Biochemist: The target is a bacterial DUF2267 domain-containing protein: MAEDRDPQRRSGAPQDEEHAEERRELSIEERRARRSAMRASQTYARFIDHLCDRGGMSPSVAQQAAVSVLCGLEQRIQAEESQDLEAQLPRKLTELLHRCERHDADPRPSKFGRDELLKLVGEDLALNPDAVEPVVRAVMDAVRHQISEGEAEDVSAQLPADIRHLWLPTM

The starting nanobody, numbered sequentially like the target, is: QVQLQESGGGLVQAGGSLRLSCAASGNTEDIFSPGWYRQAPGKEREFVAGINKEQENYADSVKGRFTISRDNAKNTVYLQMNSLKPEDTAVYYCAAYDRVRFRRYWGQGTQVTVSS

Computed backbone of the complex, before any changes:
């Protein structure tokens, strides 16, 4: 029995169980990393499911919508706040977010408001502009459900009023 | 990288039809949300039609007259434009989003002119 400290573990076993294992088993650190990755995957899946349900979109559209909206949102809050926000979001989402070219643009674009945010998201999704606001609201709602109320308030305080209106709950 | 090439623009009488094509080349397997946009002189670029996944979306001004379609085997997106009006005169742009690199690609545009 036993883990990664010894040779045969795991595979060969891993599984179990077979090797069985003298120390073909995973190390304590490897086990922790596996559990962390599994939780992160489940958290991301729950975020996407929430967004699909509330926004009426497929998982691939939901993923793109989330990245596009967060990419724009984080351009309107301070970098320190972006770090705090991302610490509470699913890691897979934040990894995808950092692939967005606009996210890390240098120099940063001119300050923009609601209309430009909706335009950019709509173009990323090939949506009629009139259909974009519900999608943006659904993403922001899903984000708020993932983070603390204190973090949601901190984000709100940094947003211009027209974007803050999209961020705040409609009820 | 992805390159987009539009074709099929030209001069046509009101009431006529044109079919625009947008051929994609390069790493096309990850293209997401292809669409058509247009820009008339002195105006902002506006959405015409798009596909995201299996849903087609249209601007109100073109519903019933324009049809977007996609041929994945040819990596080409089409815009069938029927019942053209002088107000449809514009440069038409194809666009698509690369969901691996999270960037948008645009074609160079093709002119459509609808005469009375």
């Amino acid at each position: 029995m036993a883990e990664d400290r010894d040779p045969q573990r795991r595979s060969g076993a891993p599984q179990d169980e077979e090797h069985a294992e003298e120390r073909r088993e995973l190390s304590i650190e490897e086990r922790r990393a596996r559990r962390s990755a599994m939780r992160a995957s489940q958290t991301y899946a729950r975020f996407i499911d929430h967004l699909c349900d509330r926004g009426g979109m497929s998982p691939s559209v939901a993923q793109q919508a989330a990245v596009s909206v967060l990419c724009g949102l984080e351009q309107r809050i301070q970098a320190e706040e972006s770090q705090d926000l991302e610490a509470q979001l699913p890691r897979k989402l934040t990894e995808l977010l950092h692939r967005c070219e606009r996210h890390d643009a240098d120099p940063r674009p001119s300050k923009f408001g609601r209309d430009e945010l909706l335009k950019l998201v709509g173009e990323d999704l090939a949506l009629n502009p009139d259909a974009v606001e519900p999608v943006v609201r659904a993403v922001m709602d899903a984000v708020r459900h993932q983070i603390s109320e204190g973090e949601a308030e901190d984000v709100s305080a940094q947003l211009p009023a027209d974007i803050r209106h999209l961020w705040l709950p409609t009820m | 990288q992805v390159q987009l090439q539009e074709s099929g623009g030209g001069l046509v009488q009101a009431g006529g039809s044109l079919r625009l094509s947008c051929a994609a080349s390069g790493n096309t397997e990850d293209i997401f949300s292809p669409g058509w946009y247009r820009q008339a002189p002195g105006k902002e670029r506006e959405f015409v039609a798009g596909i995201n996944k299996e849903q087609e979306n249209y601007a109100d001004s073109v519903k019933g007259r324009f049809t977007i379609s996609r041929d994945n085997a040819k990596n080409t997106v089409y815009l069938q434009m029927n019942s053209l009006k002088p107000e449809d005169t514009a440069v038409y742009y194809c666009a698509a989003y690369d969901r691996v690199r999270f960037r948008r690609y645009w074609g160079q545009g093709t002119q459509v002119t609808v005469s009375s």

Structural biologist: Every structure here, and every verdict on binding, is computed rather than measured.

Biochemist: How do S33K, N52I and K53F together compare with the starting design?

Structural biologist: They probably underperform it by a wide margin. Originally, Ser33 in CDR1 hydrogen-bonds to the backbone of target Asp124, while in CDR2 Asn52 rests against target Val61 and Lys53 only grazes the surface. The variant has no reliable placement. Lysine may be too long for the serine's spot, but these changes can't be separated.

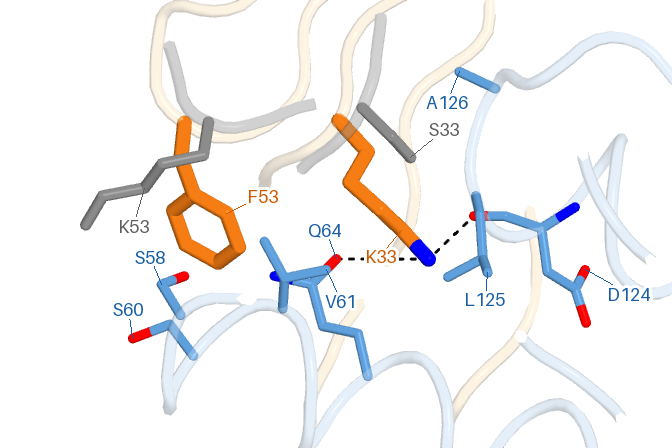
S33K and K53F near target Val61 and Asp124, with old side chains gray, new ones orange and target residues blue. These views use one predicted model apiece and draw its polar contacts as dashes; only those that persist from model to model count as bonds in the text.

Biochemist: Rate P34M, V100Y and F102Y as the next step.

Structural biologist: Beneficial, most likely, so this becomes the current lead. Binder positions 34 and 100 only brush the target before and after. In CDR3, Tyr102 keeps the phenylalanine's packing against target Val67, Arg99 and Cys100, but not Leu96. Elsewhere, binder Phe32, Asn57 and Arg104 pick up target Leu125, Leu127 and Leu120, respectively. That extra burial may help, though no single change can take the credit.

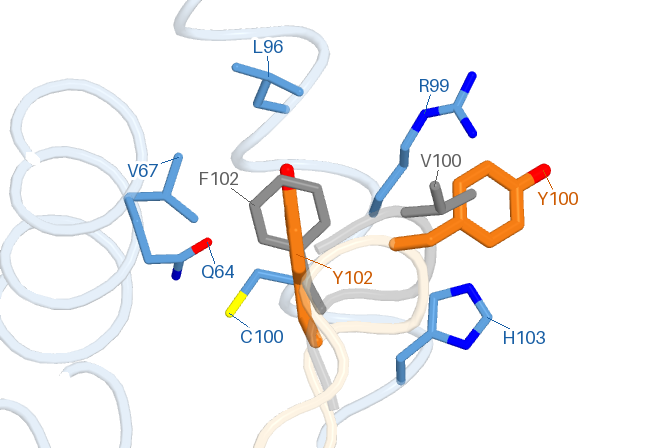
F102Y and V100Y with target Val67, Leu96, Arg99 and Cys100.

Biochemist: Do I51F, Y97K and R103Y make the association less stable?

Structural biologist: No, predicted stability is about the same, and the current lead stays. Binder position 51 remains peripheral. In CDR3, Lys97 keeps the tyrosine's contact with target Asp124 but loses its hydrogen bond to Gln64. Tyr103, replacing an arginine with no steady partner, lies against target Glu101 and hydrogen-bonds to Asp104. The gains and losses may cancel.

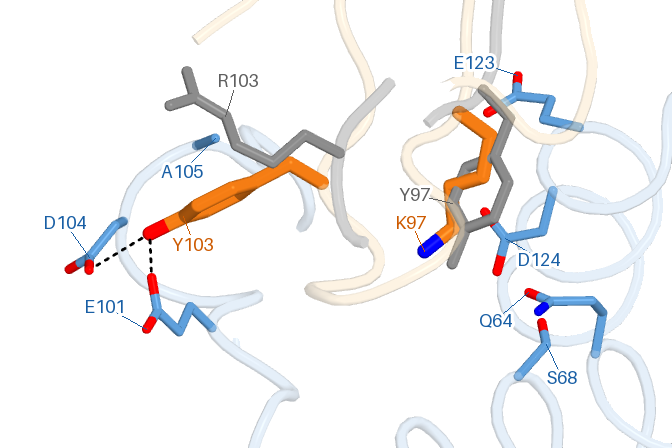
Y97K and R103Y with target Gln64, Glu101, Asp104 and Asp124.

Biochemist: What's your best estimate for F32L, Y97K and Y100T?

Structural biologist: They weaken binding severely, by this estimate, and no dependable complex emerges. In the current lead, Phe32 of CDR1 bridges target Val61, Gln64 and Leu125. Since Lys97 was tolerated in the previous combination and binder Tyr100 makes little contact, I suspect the loss of the Phe32 ring, though this step doesn't isolate it.

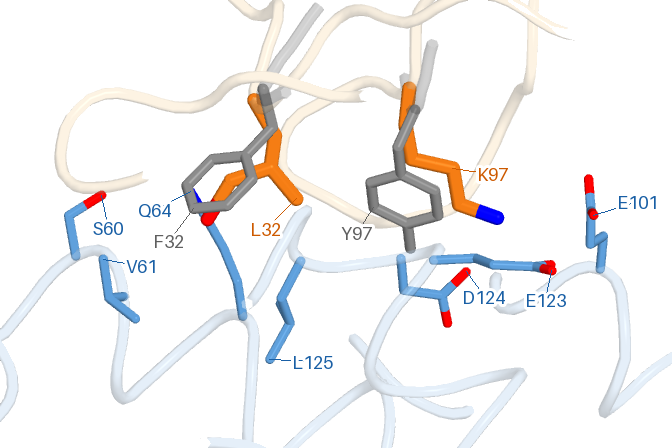
Y97K and F32L with target Val61, Gln64, Asp124 and Leu125.

Biochemist: Give me a call on F32L, S33I and R101Q: keep, cut or indifferent?

Structural biologist: Cut; predicted binding is far worse, and the nanobody's position becomes uncertain. Binder Arg101 has no stable contact to lose. The CDR1 changes seem likelier causes, because they remove both the aromatic ring and the hydroxyl that can bond to target Asp124's backbone.

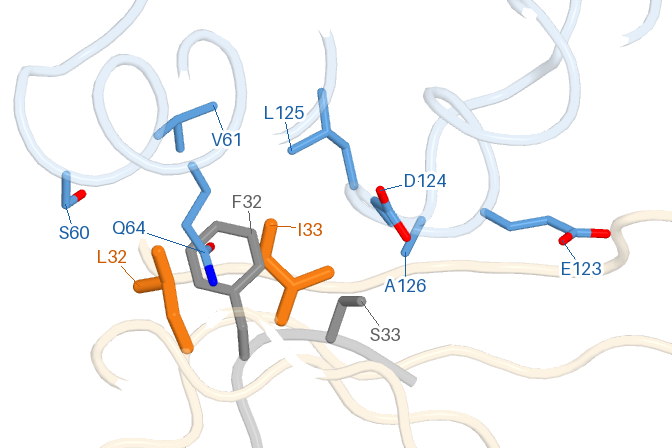
F32L and S33I with target Val61, Gln64, Asp124 and Leu125.

Biochemist: How do S33G, G50F and N52F measure up against the current lead?

Structural biologist: They probably fall far short, with no trustworthy pose. Binder Ser33 and Asn52 currently hydrogen-bond to the backbone of target Asp124 and Leu125, and neither replacement has a polar side chain. Phenylalanine at CDR2 position 50 might also crowd target Ala126.

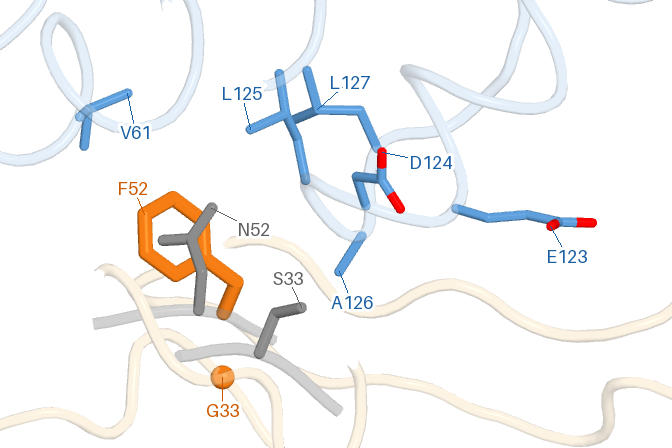
N52F and S33G beside the target stretch from Glu123 to Leu127.

Biochemist: How would you rate F32V, G50S and Y58H?

Structural biologist: Very harmful, most likely; the binding geometry is left unresolved. Binder Tyr58 bonds to target Asn128 through its backbone, which histidine could also do. I'd look first at valine's shorter reach toward target Val61 and Leu125, or serine's added bulk beside Ala126, but that is inference.

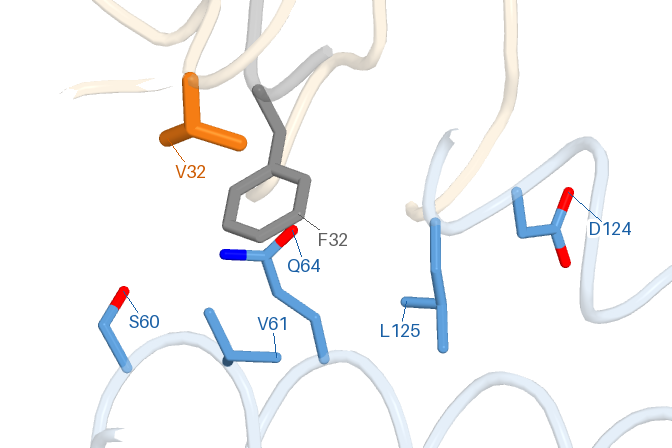
F32V with target Val61, Gln64 and Leu125.

Biochemist: Does E54A destabilize the association?

Structural biologist: No, it is predicted to become more stable, and the current lead now includes Ala54. This CDR2 glutamate hydrogen-bonded to target Ser58 and lay against Val61, whereas alanine hardly reaches either. Meanwhile, binder Phe32 gains target Ser60 and Tyr102 gains Cys71. Perhaps holding a charge beside hydrophobic valine cost more than the hydrogen bond repaid.

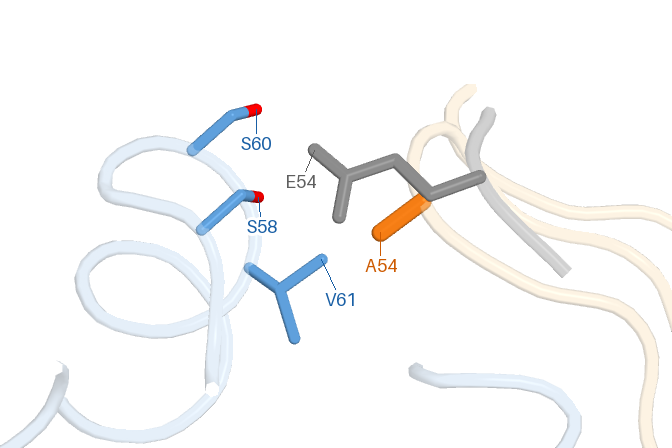
E54A with target Ser58, Ser60 and Val61.

Biochemist: Would you estimate that R99G strengthens, weakens or preserves binding?

Structural biologist: Strengthens, by this estimate, so it joins the current lead. The CDR3 arginine only skimmed target Ser60 and Gln64. Glycine's backbone now hydrogen-bonds to Gln64, while binder Tyr97 lets go of that residue. Binder Tyr102 regains target Leu96, and framework Arg45 forms a salt bridge with target Glu123. Glycine's flexibility plausibly lets the loop settle better.

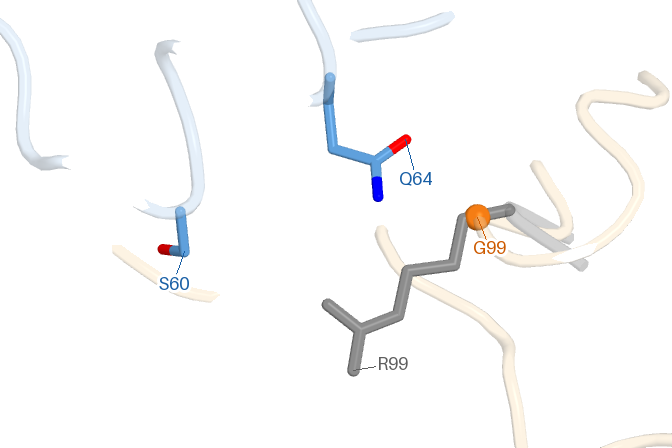
R99G with target Ser60 and Gln64.

Biochemist: What's your call on G50A?

Structural biologist: Cut; modelled binding worsens sharply. Glycine scarcely meets target Ala126, whereas alanine presses against it. At the same time, framework Phe47 loses Ala126 and binder Ser33 loses target Leu125. One methyl seems enough to disturb the fit around this target loop, which is consistent with the poor showing of the Phe50 and Ser50 combinations.

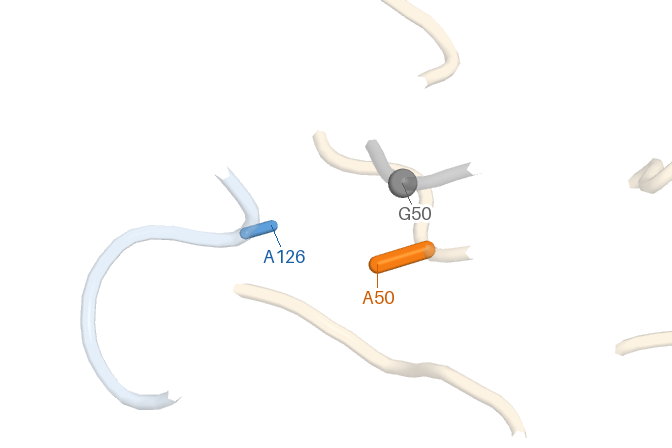
G50A beside target Ala126.

Biochemist: Evaluate F32N, S33N and N57Y against the current lead.

Structural biologist: They probably do much worse. Binder Asn32 hydrogen-bonds to target Gln64 but gives up the ring's packing on Val61 and Leu125. Asn33 keeps the bond to target Asp124's backbone, while Tyr57 loses the one to Ala126's. Binder Phe47 also slips off target Ala126 and Pro129. New polar contacts apparently can't make up for those losses.

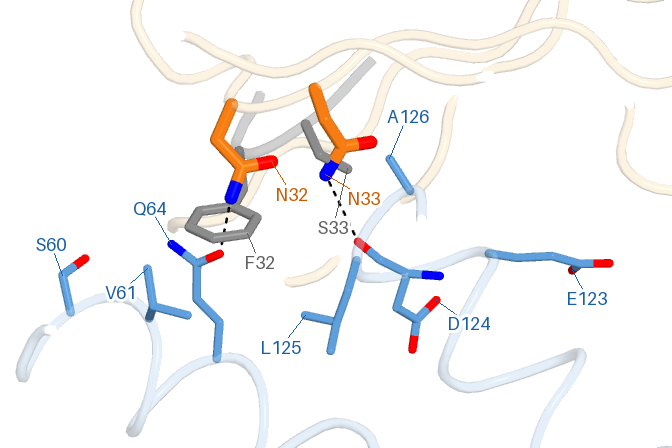
S33N and F32N with target Val61, Gln64, Asp124 and Leu125.

Biochemist: How do you rate N57G?

Structural biologist: Neutral, most likely, so Asn57 stays. Glycine gives up this CDR2 residue's hydrogen bond to target Ala126's backbone and its packing on Leu127. Binder Gln55 moves against Leu127, which may compensate. So the Asn57 bond looks dispensable.

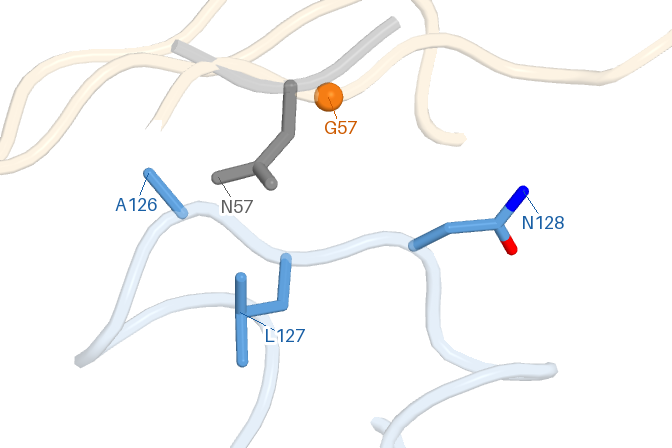
N57G with target Ala126, Leu127 and Asn128.

Biochemist: Does the reversion Y102F make the complex less stable?

Structural biologist: No, computed stability is about level, and Tyr102 is retained. Either ring sits against target Val67, Leu96, Arg99 and Cys100. The hydroxyl appears to add little here, which suggests the earlier gain may have owed more to P34M or V100Y.

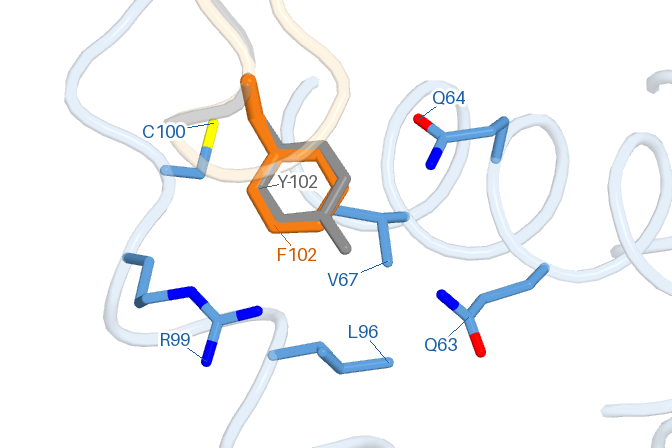
Y102F with target Val67, Leu96, Arg99 and Cys100.

Biochemist: What's your estimate for F32L alone?

Structural biologist: It weakens binding, by this estimate, and is dropped. Leucine keeps target Gln64 but loses Val61 and Leu125. Binder Gly99 also loses its bond to Gln64, although Ser33 gains one. Hydrophobicity alone seems insufficient; the broad ring may be needed to span these residues.

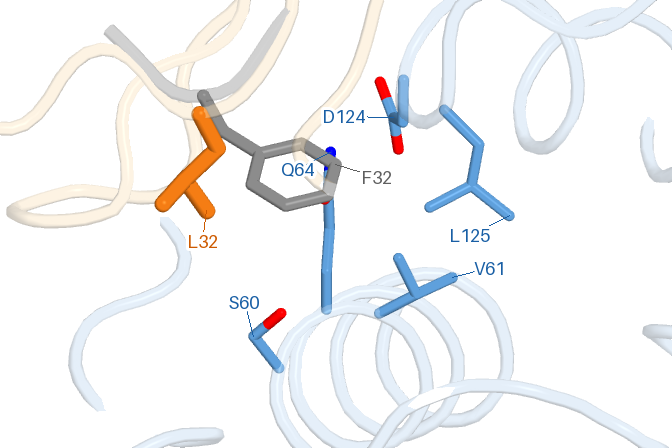
F32L with target Val61, Gln64 and Leu125.

Biochemist: Keep, cut or indifferent on A54I, Y97K and R104E?

Structural biologist: Cut; binding is expected to worsen. Binder Ile54 finds no lasting contact. In CDR3, Arg104 formed salt bridges with target Glu123 and Asp124 and hydrogen-bonded to Leu120's backbone. Glutamate loses these and puts a negative charge beside Glu123. Lys97 takes over the salt bridges, but sits near the target's positive Arg102. The charge reversal is my main suspect, though it isn't isolated.

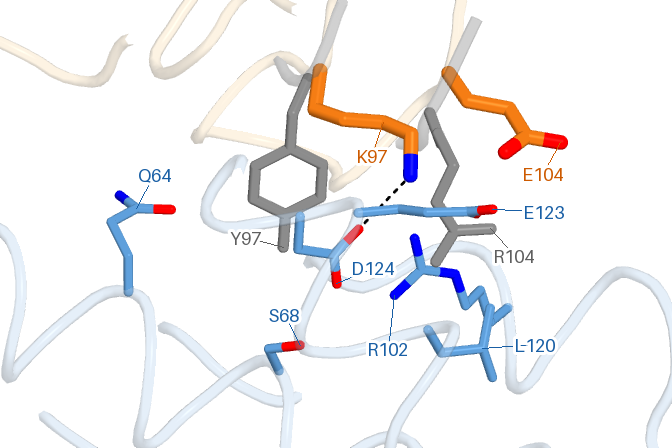
Y97K and R104E with target Arg102, Leu120, Glu123 and Asp124.

Biochemist: How do G50Y, R101W and Y102N compare with the current lead?

Structural biologist: They probably underperform it badly, yielding no credible bound arrangement. Binder Arg101 is marginal to the interface, but tyrosine adds bulk at position 50, where even alanine was costly. Asn102 also removes the ring lying on target Val67 and Leu96. Either could be responsible.

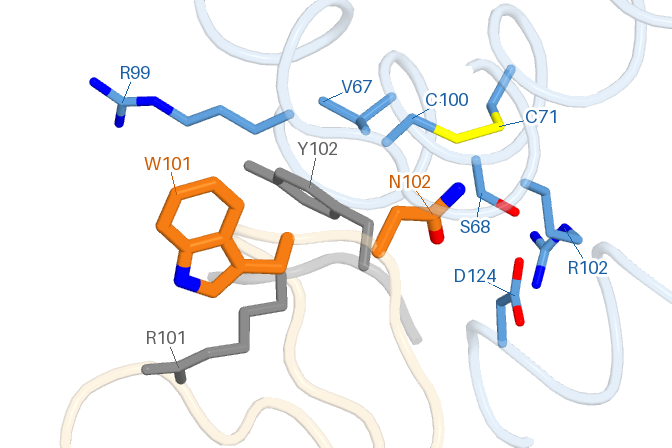
Y102N and R101W with target Val67, Arg99 and Cys100.

Biochemist: And your rating of F32M?

Structural biologist: Strongly harmful, most likely. Methionine contacts target Ser60 and Gln64 but abandons Val61 and Leu125, and binder Gly99 again loses its hydrogen bond. Like leucine, a flexible chain seems a poor substitute for a flat ring. The contacts don't explain why it fares worse than leucine.

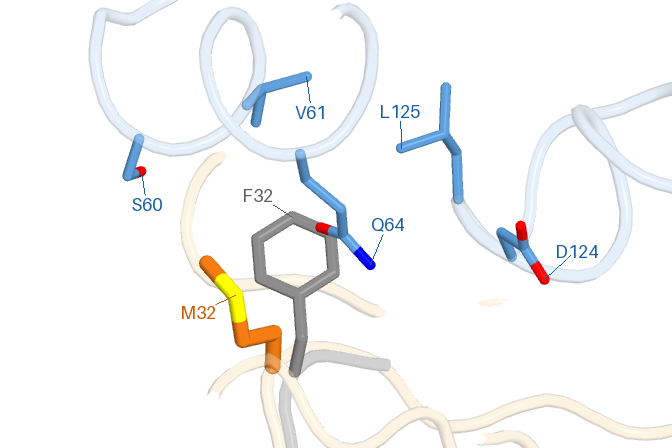
F32M with target Ser60, Val61, Gln64 and Leu125.

Biochemist: Which design is best overall?

Structural biologist: The one carrying P34M, E54A, R99G, V100Y and F102Y. It is predicted to bind far better than the start, with a confidently modelled interface: QVQLQESGGGLVQAGGSLRLSCAASGNTEDIFSMGWYRQAPGKEREFVAGINKAQENYADSVKGRFTISRDNAKNTVYLQMNSLKPEDTAVYYCAAYDGYRYRRYWGQGTQVTVSS

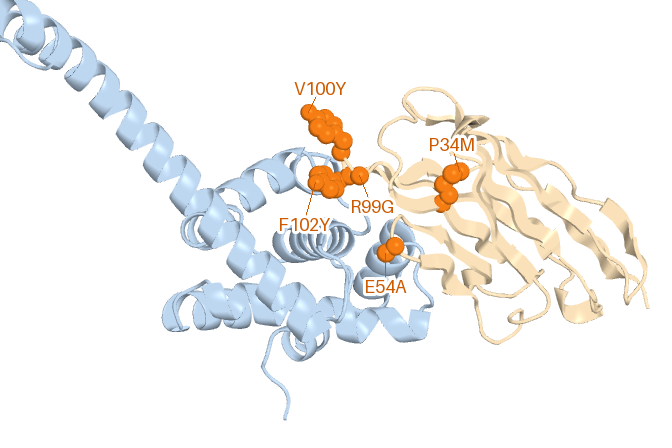
The final complex, with the target pale blue, the binder pale orange and side chains that differ from the start as orange spheres.

Biochemist: So what does this target want from a binder?

Structural biologist: The predictions favor two aromatic anchors: Phe32 across target Val61, Gln64 and Leu125, and tyrosine or phenylalanine at binder position 102 against target Val67, Leu96, Arg99 and Cys100. They favor a close fit along target residues 124 to 129, with binder Gly50 leaving room, Phe47 packing, and small polar Ser33 and Asn52 bonding to the backbone. The target's acidic Glu123 and Asp124 appear to suit a positive partner such as Arg104, with binder Tyr37 and Trp106 packing alongside. The support for positions 33, 52 and 104 comes only from combined changes.

Small residues are favored at binder positions 54 and 99, while 57 looks less demanding. The models argue against any side chain at 50, a nonaromatic residue at 32 and, more tentatively, a negative charge facing target Glu123.